# Side-chain substitutions in a minibinder against a DUF1956 domain-containing protein

The target was a DUF1956 domain-containing protein from a Deltaproteobacteria bacterium.

Target sequence: MFKNAAADISTTGTEKRLLEAAGEIFAEYGYRAATVRQICERAAANIAAVNYHFGDKEGLYMAVLRAVHNAHVEKYPPTLGLPAGATPEQRLRAYIRSLLYRIFDEGRPGWHTKIMAREMMEPTRALDMLVEEGARPLHQDLASIVRDLLGSKATDEAVRLCTLSILGQGVYYRRARPVISRLYPHQKYGPKEIEGIAEHITQFSLLALKGLAKKVESPGFRRCQNANQSQRGKYL

Starting binder: SERERHKAFKRFEGRLKFAYFHFKVRLREVLLKAAKEGGLTPASRRAIAKIIARFGRMKAKITRLYRRELRALQ

Computed backbone of the complex, before any changes:
Amino acid sequence: MFKNAAADISTTGTEKRLLEAAGEIFAEYGYRAATVRQICERAAANIAAVNYHFGDKEGLYMAVLRAVHNAHVEKYPPTLGLPAGATPEQRLRAYIRSLLYRIFDEGRPGWHTKIMAREMMEPTRALDMLVEEGARPLHQDLASIVRDLLGSKATDEAVRLCTLSILGQGVYYRRARPVISRLYPHQKYGPKEIEGIAEHITQFSLLALKGLAKKVESPGFRRCQNANQSQRGKYL
Amino acid sequence: SERERHKAFKRFEGRLKFAYFHFKVRLREVLLKAAKEGGLTPASRRAIAKIIARFGRMKAKITRLYRRELRALQ
Repeated sequence: MFKNAAADISTTGTEKRLLEAAGEIFAEYGYRAATVRQICERAAANIAAVNYHFGDKEGLYMAVLRAVHNAHVEKYPPTLGLPAGATPEQRLRAYIRSLLYRIFDEGRPGWHTKIMAREMMEPTRALDMLVEEGARPLHQDLASIVRDLLGSKATDEAVRLCTLSILGQGVYYRRARPVISRLYPHQKYGPKEIEGIAEHITQFSLLALKGLAKKVESPGFRRCQNANQSQRGKYL
Repeated sequence: SERERHKAFKRFEGRLKFAYFHFKVRLREVLLKAAKEGGLTPASRRAIAKIIARFGRMKAKITRLYRRELRALQ
């Protein structure tokens, strides 16, 4: 289910059928090979409805990717359960927990995972949309937590590298699942196991951030970070 | 053309709905916390203000992109 309040206000029965059919067809054939005709036949809708609701095939594809993104974020928001005034450590734990629950969520349609994997392998203009409109806000939330943990003297580069390192620990479970399953065939991913992995990544990352916070004051570390700061405008 | 303007409008509409979705999710989280804490605090009021401001900036960015696309069709 990938409905939300905004979608409910503006989404019709035909629009919903088109989104579902398109998601299945794009996941099965890929963006380039999929046709509006195939999608309309699956959805029991005419081709004019695609133009009316989505503009064109690309507009429909972007709407599908947005719906997939929304379904994941709605179920596991990054700040779910945080108290007011939460410490950076508590915010990190909540962020990592929400990330892992999204990664291990088995309740979503299989085509959600497949369409996203296809977009990552052969990016279209839709990836620019997903990053700028969906992923960047979530990324900035984690980067803010990392900056708070590294301290006020942290460079933008240090924050970026640490943020990516933390994300990488979690995302590896999604990206390399077939490899992990062969290396550790008895590993399970029920709620208990997910909480254990989340706590491990949290503690591992906190220890690393605390160690790096001390090293940020080192002349050698500052020199390395300062050399990379000359490219800061490229990223900001 | 009328068709190209319609496509531009649907892109604008999609972007706005997506931004509004994110606004609602974050607002709901803050309001649920406030309810558990017995009401709004200065911290939760500041959080709400930041959420509203972020949505406003995104709306402005989306609107500028739409106007740019319309001008390119002239």

All structures and binding effects described here were predicted by computer, and none was measured.

Step 1. Phe18, in the binder's first helix, was changed to Tyr. Its ring had packed against target residues Arg66, His69, Asn70, Met129, Glu133 and Gly134. The prediction was that this greatly weakened binding relative to the starting design, which remained the incumbent. The variant could not be placed reliably on the target. Tyr adds only a hydroxyl, so the site probably had little tolerance for extra length or polarity.

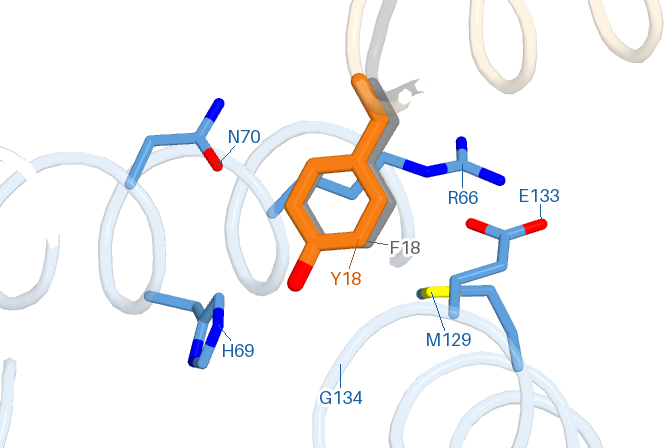
Phe18 to Tyr, with the old side chain in gray, the new one in orange, and target residues including Arg66, His69 and Glu133 in blue. In every panel, a dashed line is a polar contact in that particular model; the description keeps to bonds found in a majority of the models.

Step 2. Binder Phe21, a turn further along, went to Arg. It had rested on the target's Asn70, Val73 and Glu74. Once the substitution was made, the predicted interaction was badly undermined, and Phe stayed. No convincing bound arrangement emerged. Although Arg could in principle pair with Glu74, a long, flexible chain was probably a poor replacement for a compact ring.

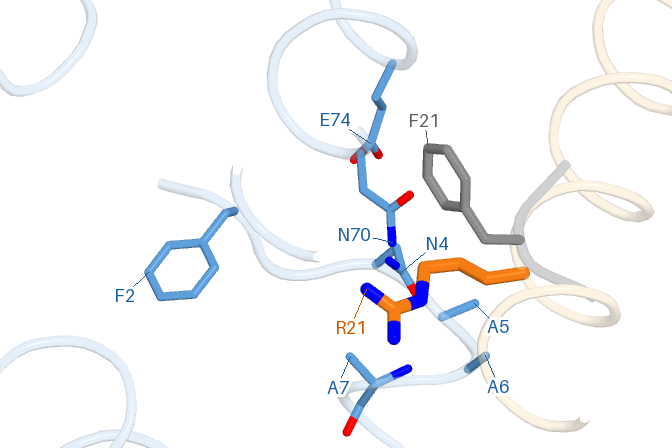
Phe21 to Arg, overlaid on the earlier design's pose, with target residues including Asn70 and Glu74.

Step 3. Lys33 to Trp altered the far end of the binder's first helix. Lys had packed against Leu82 and Pro83 in a target loop and hydrogen-bonded to the Leu82 backbone. The computed verdict was much improved binding, and this variant became the incumbent. Trp gave up the hydrogen bond but kept both packing partners. Leucine and proline offer a nonpolar surface, which a broad indole ring likely covered better than a slender, charged lysine.

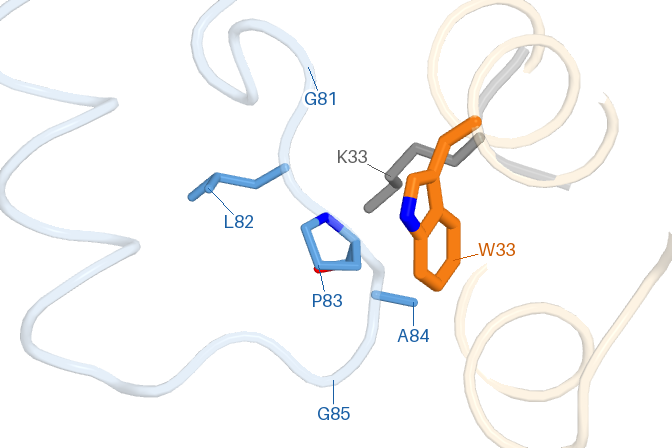
Lys33 to Trp beside the target loop from Gly81 to Gly85.

Step 4. Binder Arg26, a first-helix residue salt-bridged to target Asp141, became Tyr. This was expected to weaken binding, so it was not kept. Tyr hydrogen-bonded to Asp141 and packed against it and Thr79, while binder Val25 and Glu29 picked up contacts with the target loop. These additions apparently did not make up for the lost charge pair.

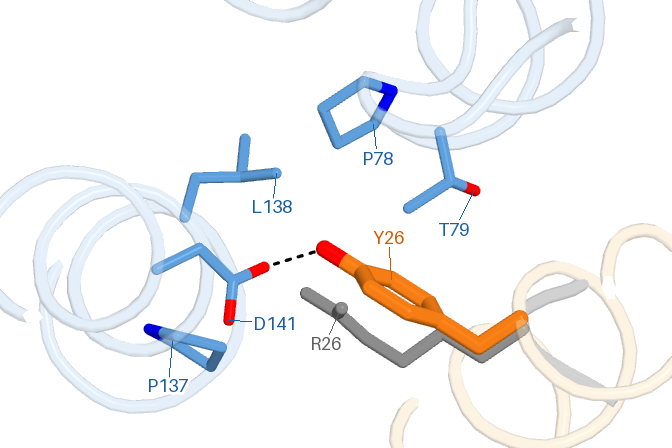
Arg26 to Tyr near target Thr79, Pro137 and Asp141.

Step 5. Arg28 to Ile replaced a first-helix binder residue that only grazed target Glu74. With Ile in place, the modelled interaction was weaker, and the incumbent stood. Ile made no lasting contact with the target, although binder His22 gained packing against target Gly134. The contacts did not clearly account for the decline.

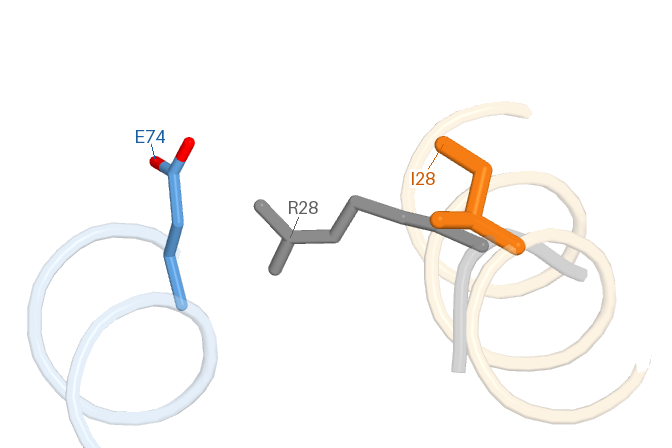
Arg28 to Ile, shown with target Glu74.

Step 6. Met58, in the binder's second helix, was changed to Arg. Met had made only marginal contact with target Glu132. The verdict was essentially unchanged predicted binding, and Met was retained. Arg merely brushed target Glu133, and binder Glu29 gained packing on target Leu80. The new positive charge formed no salt bridge, which may explain why having acidic neighbors brought no benefit.

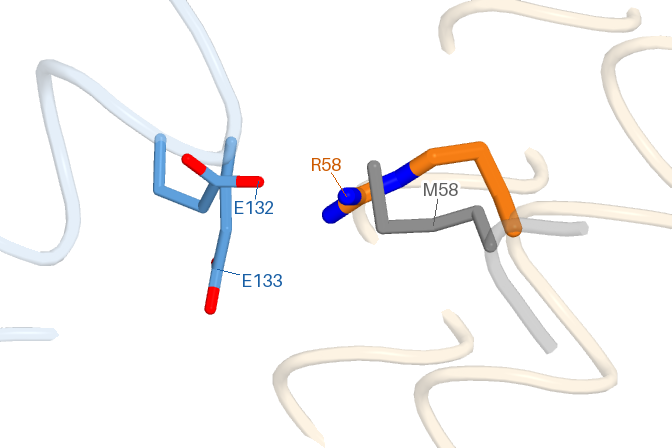
Met58 to Arg near target Glu132 and Glu133.

Step 7. Binder Phe18, nestled between the target's Arg66 to Asn70 stretch and Met129, Glu133 and Gly134, next went to Ile. Binding was predicted to weaken sharply, and Phe was kept. The modelling found no dependable way to seat this variant. Nonpolar character alone was evidently insufficient, perhaps because a shorter, branched side chain could not span the surface that the flat ring covered.

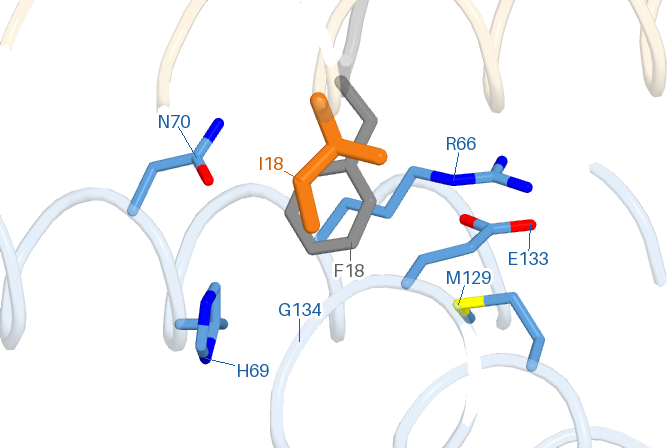
Phe18 to Ile among target Arg66, His69, Asn70, Met129, Glu133 and Gly134.

Step 8. Arg15 to Glu reversed a charge in the binder's first helix. Arg had packed against target Glu133 and formed a salt bridge with it, while lying close to the similarly charged target Arg66. After the reversal, the computed interaction was severely undermined, and the variant was dropped. Its position on the target was uncertain. Any relief near Arg66 was probably outweighed by turning the attraction to Glu133 into repulsion.

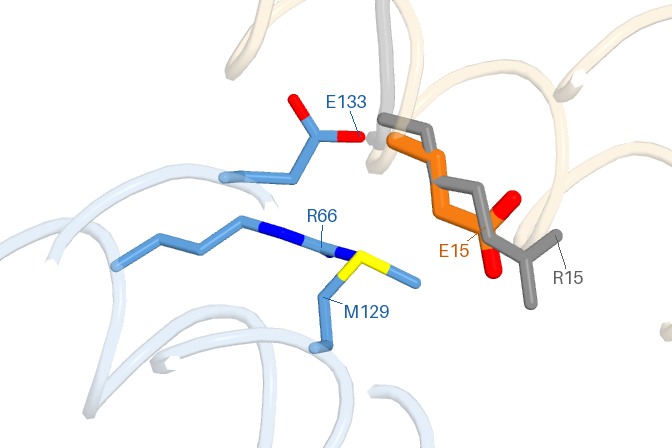
Arg15 to Glu with target Arg66, Met129 and Glu133.

Step 9. Binder His22, midway along the first helix, became Gln. It had packed on target His69 and hydrogen-bonded to it. The predicted verdict was improved binding, so Gln22 joined Trp33 in the incumbent. Gln switched partners, hydrogen-bonding to the backbone of target Glu133. Nearby, binder Val25 gained packing on target Glu74, while binder Phe21 lost target Val73. The flexible amide may have found a better hydrogen-bond geometry than the ring could, though the shifts in neighboring contacts could also have contributed.

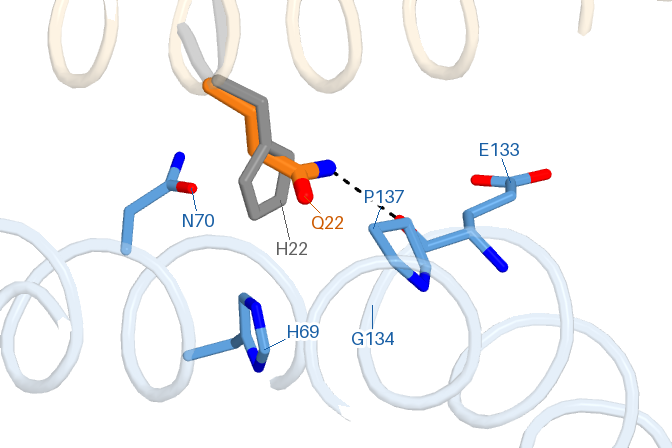
His22 to Gln with target residues including His69, Glu133 and Gly134.

Step 10. Arg54 to Tyr changed the second-helix binder residue that shared target Asp141 with Arg26, also through a salt bridge. Binding was expected to be far weaker, and Arg54 stayed. Tyr packed on target Pro137 and no longer engaged Asp141, while binder His6 gained a hydrogen bond to the target's Tyr52 backbone. As in step 4, a ring seemed unable to replace a positive charge beside this aspartate.

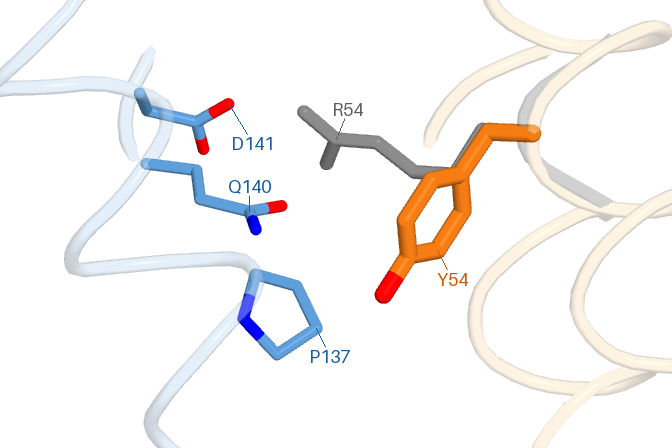
Arg54 to Tyr near target Pro137, Gln140 and Asp141.

Step 11. Binder Phe21, now lying on target Asn70 and Glu74, was changed to His. Following this substitution, the predicted interaction was about as strong as the incumbent's, and Phe was left in place. His packed on Asn70 and hydrogen-bonded to both residues, with added contacts elsewhere from binder His6 and Val25. A compact ring seemed to suit this polar surface, with hydrogen bonds possibly offsetting the reduced packing.

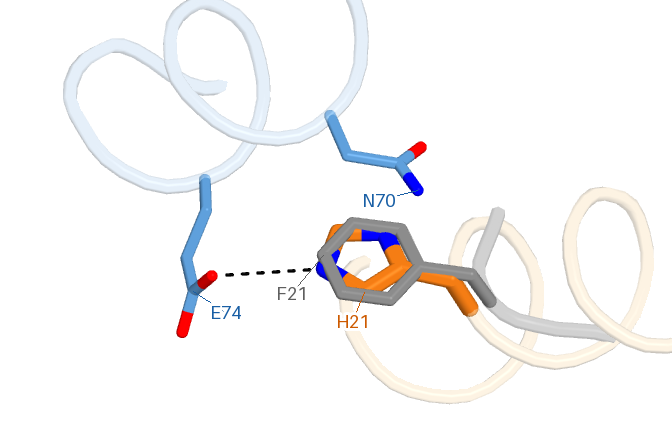
Phe21 to His beside target Asn70 and Glu74.

Step 12. Phe18 to His put the same ring at the binder position that packed on target Arg66, His69, Asn70, Glu133 and Gly134. The computed verdict was greatly reduced binding, and the incumbent held. His hydrogen-bonded to Asn70 and Glu133 but packed only on Arg66 and Glu133. Binder Arg15 lost its hold on Glu133 and binder Val25 left Glu74, although binder Lys7 gained a salt bridge to target Asp56. Together with Tyr and Ile, this suggested a site that needed both the shape and the nonpolar character of Phe.

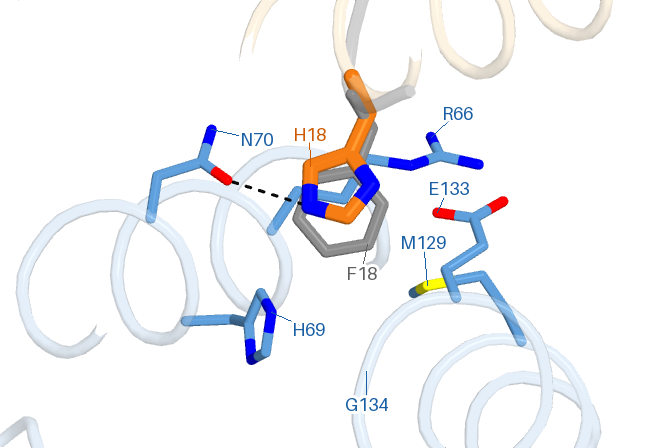
Phe18 to His with target residues including Arg66, Asn70 and Glu133.

Step 13. Binder Gln22, hydrogen-bonded to the backbone of target Glu133, went to Glu. The prediction was a steep loss of binding, so Gln was retained. No trustworthy complex was obtained. Glu has nearly the same shape as Gln, but unlike Gln or His it normally cannot donate a hydrogen bond. It also brought a negative charge close to Glu133, and either difference could have been responsible.

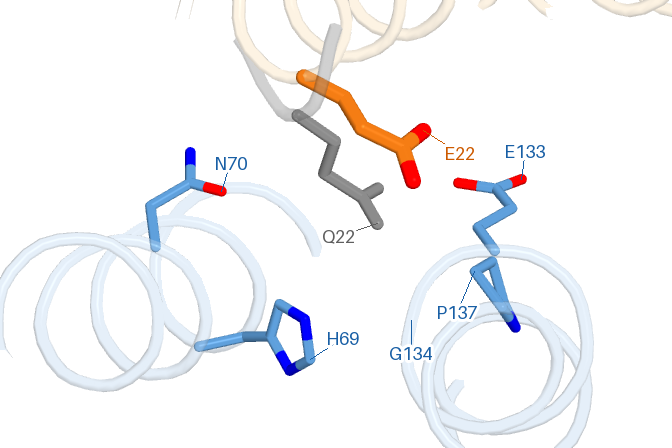
Gln22 to Glu, superimposed on the earlier design's pose, with target residues including His69 and Glu133.

Step 14. Met58 to Phe revisited the binder's second helix, where Met now only skimmed target Glu133. With Phe installed, the modelled interaction was roughly preserved, and the substitution was not adopted. The ring packed on target Pro137, and binder His6, Val25 and Glu29 added contacts. Since neither Arg nor Phe made much difference, this position was probably peripheral.

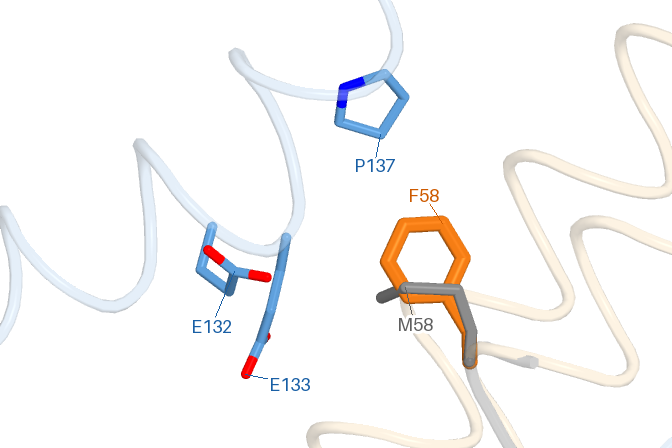
Met58 to Phe near target Glu132, Glu133 and Pro137.

Step 15. Binder Glu29, a first-helix residue resting against Pro77 in the target loop, became Gln. The verdict was little change in expected binding, and Glu stayed. Gln packed on the same proline, and binder His6 and Val25 again gained contacts. The interaction with Pro77 likely depended on the side chain's shape more than its charge.

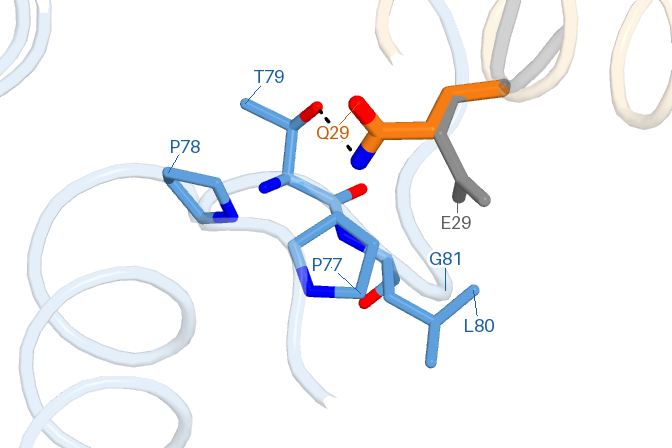
Glu29 to Gln beside the target loop from Pro77 to Gly81.

Step 16. Phe21 to Trp enlarged the binder ring that lay on target Asn70 and Glu74. This was predicted to weaken binding and was discarded. Trp packed on Asn70 alone, while binder Glu29 gained a hydrogen bond to the target's Gly81 backbone. The fused rings may have been too bulky to sit across both partners as Phe and His had.

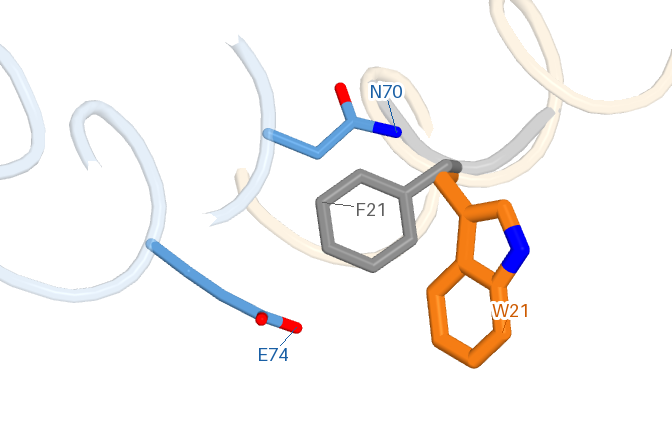
Phe21 to Trp with target Asn70 and Glu74.

Step 17. Binder Arg15, paired with target Glu133 and close to target Arg66, was changed to Trp. Once this was done, the computed interaction was weakened, and Arg was kept. Trp packed widely, on target Met62, Arg66, Met129, Leu130 and Glu133, and binder Arg11 and Gly14 made new contacts. However, the salt bridge disappeared, binder Lys10 and Gln22 lost their hydrogen bonds to the backbones of target His53 and Glu133 respectively, and Arg11 approached the positive target Arg125. The extra packing presumably recovered only part of these costs, though without the repulsion from Glu133 that Glu would have faced.

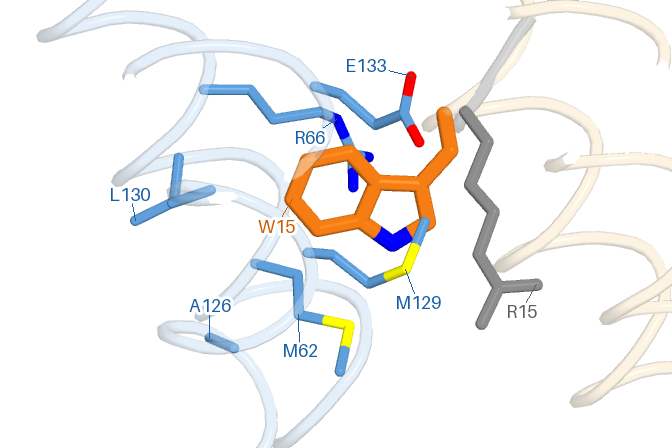
Arg15 to Trp with target residues including Met62, Arg66, Met129 and Glu133.

Step 18. Arg28 to Tyr replaced the binder side chain that lightly touched target Glu74. The predicted verdict was reduced binding, leaving the incumbent unchanged. Tyr found no stable partner, and binder Val25 lost its packing on Glu74. Because Ile had also fared worse, Arg may have helped through longer-range attraction or by stabilizing its helix, but the contacts left this unresolved.

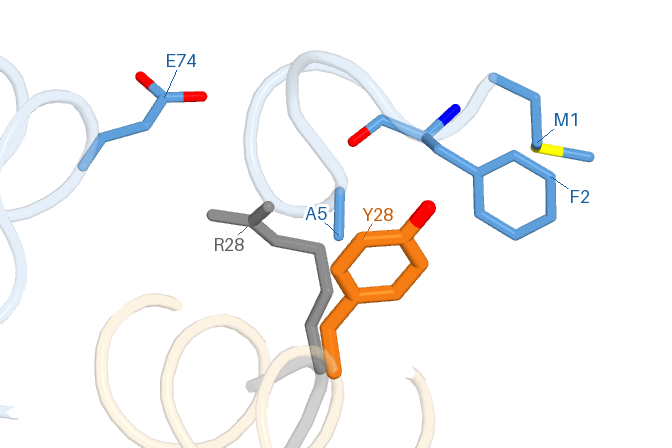
Arg28 to Tyr with target Met1, Phe2, Ala5 and Glu74.

The best design overall carried Lys33 to Trp and His22 to Gln. It was predicted to bind much better than the starting design, with a confidently modelled interface.

Final binder: SERERHKAFKRFEGRLKFAYFQFKVRLREVLLWAAKEGGLTPASRRAIAKIIARFGRMKAKITRLYRRELRALQ

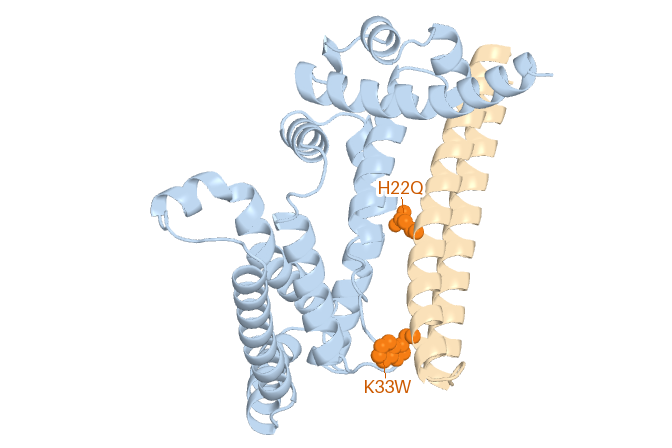
The whole final complex, with the target in pale blue, the binder in pale orange and the substituted side chains Gln22 and Trp33 as orange spheres.

The predictions favored a binder whose first helix carried most of the interface. They called for Phe at position 18 against target Arg66, His69, Asn70, Glu133 and Gly134, Trp at 33 over target Leu82 and Pro83, and a neutral hydrogen-bond donor, preferably Gln, at 22. Position 21 suited a compact ring, either Phe or His. Arginines were preferred at 15, facing target Glu133, at 26 and 54, facing target Asp141, and for less clear reasons at 28. Positions 29 and 58 tolerated the alternatives tried. Binder Arg3, His6, Lys7 and Lys10 also contacted the target's Asn51 to Asp56 stretch, and binder Lys61 paired with target Glu132, but their importance went untested.

The computed results argued against negative charges at binder positions 15 and 22, Arg or Trp at 21, and Tyr, Ile or His at 18. They also disfavored trading a salt-bridging arginine for an aromatic ring, even when the ring touched more of the target.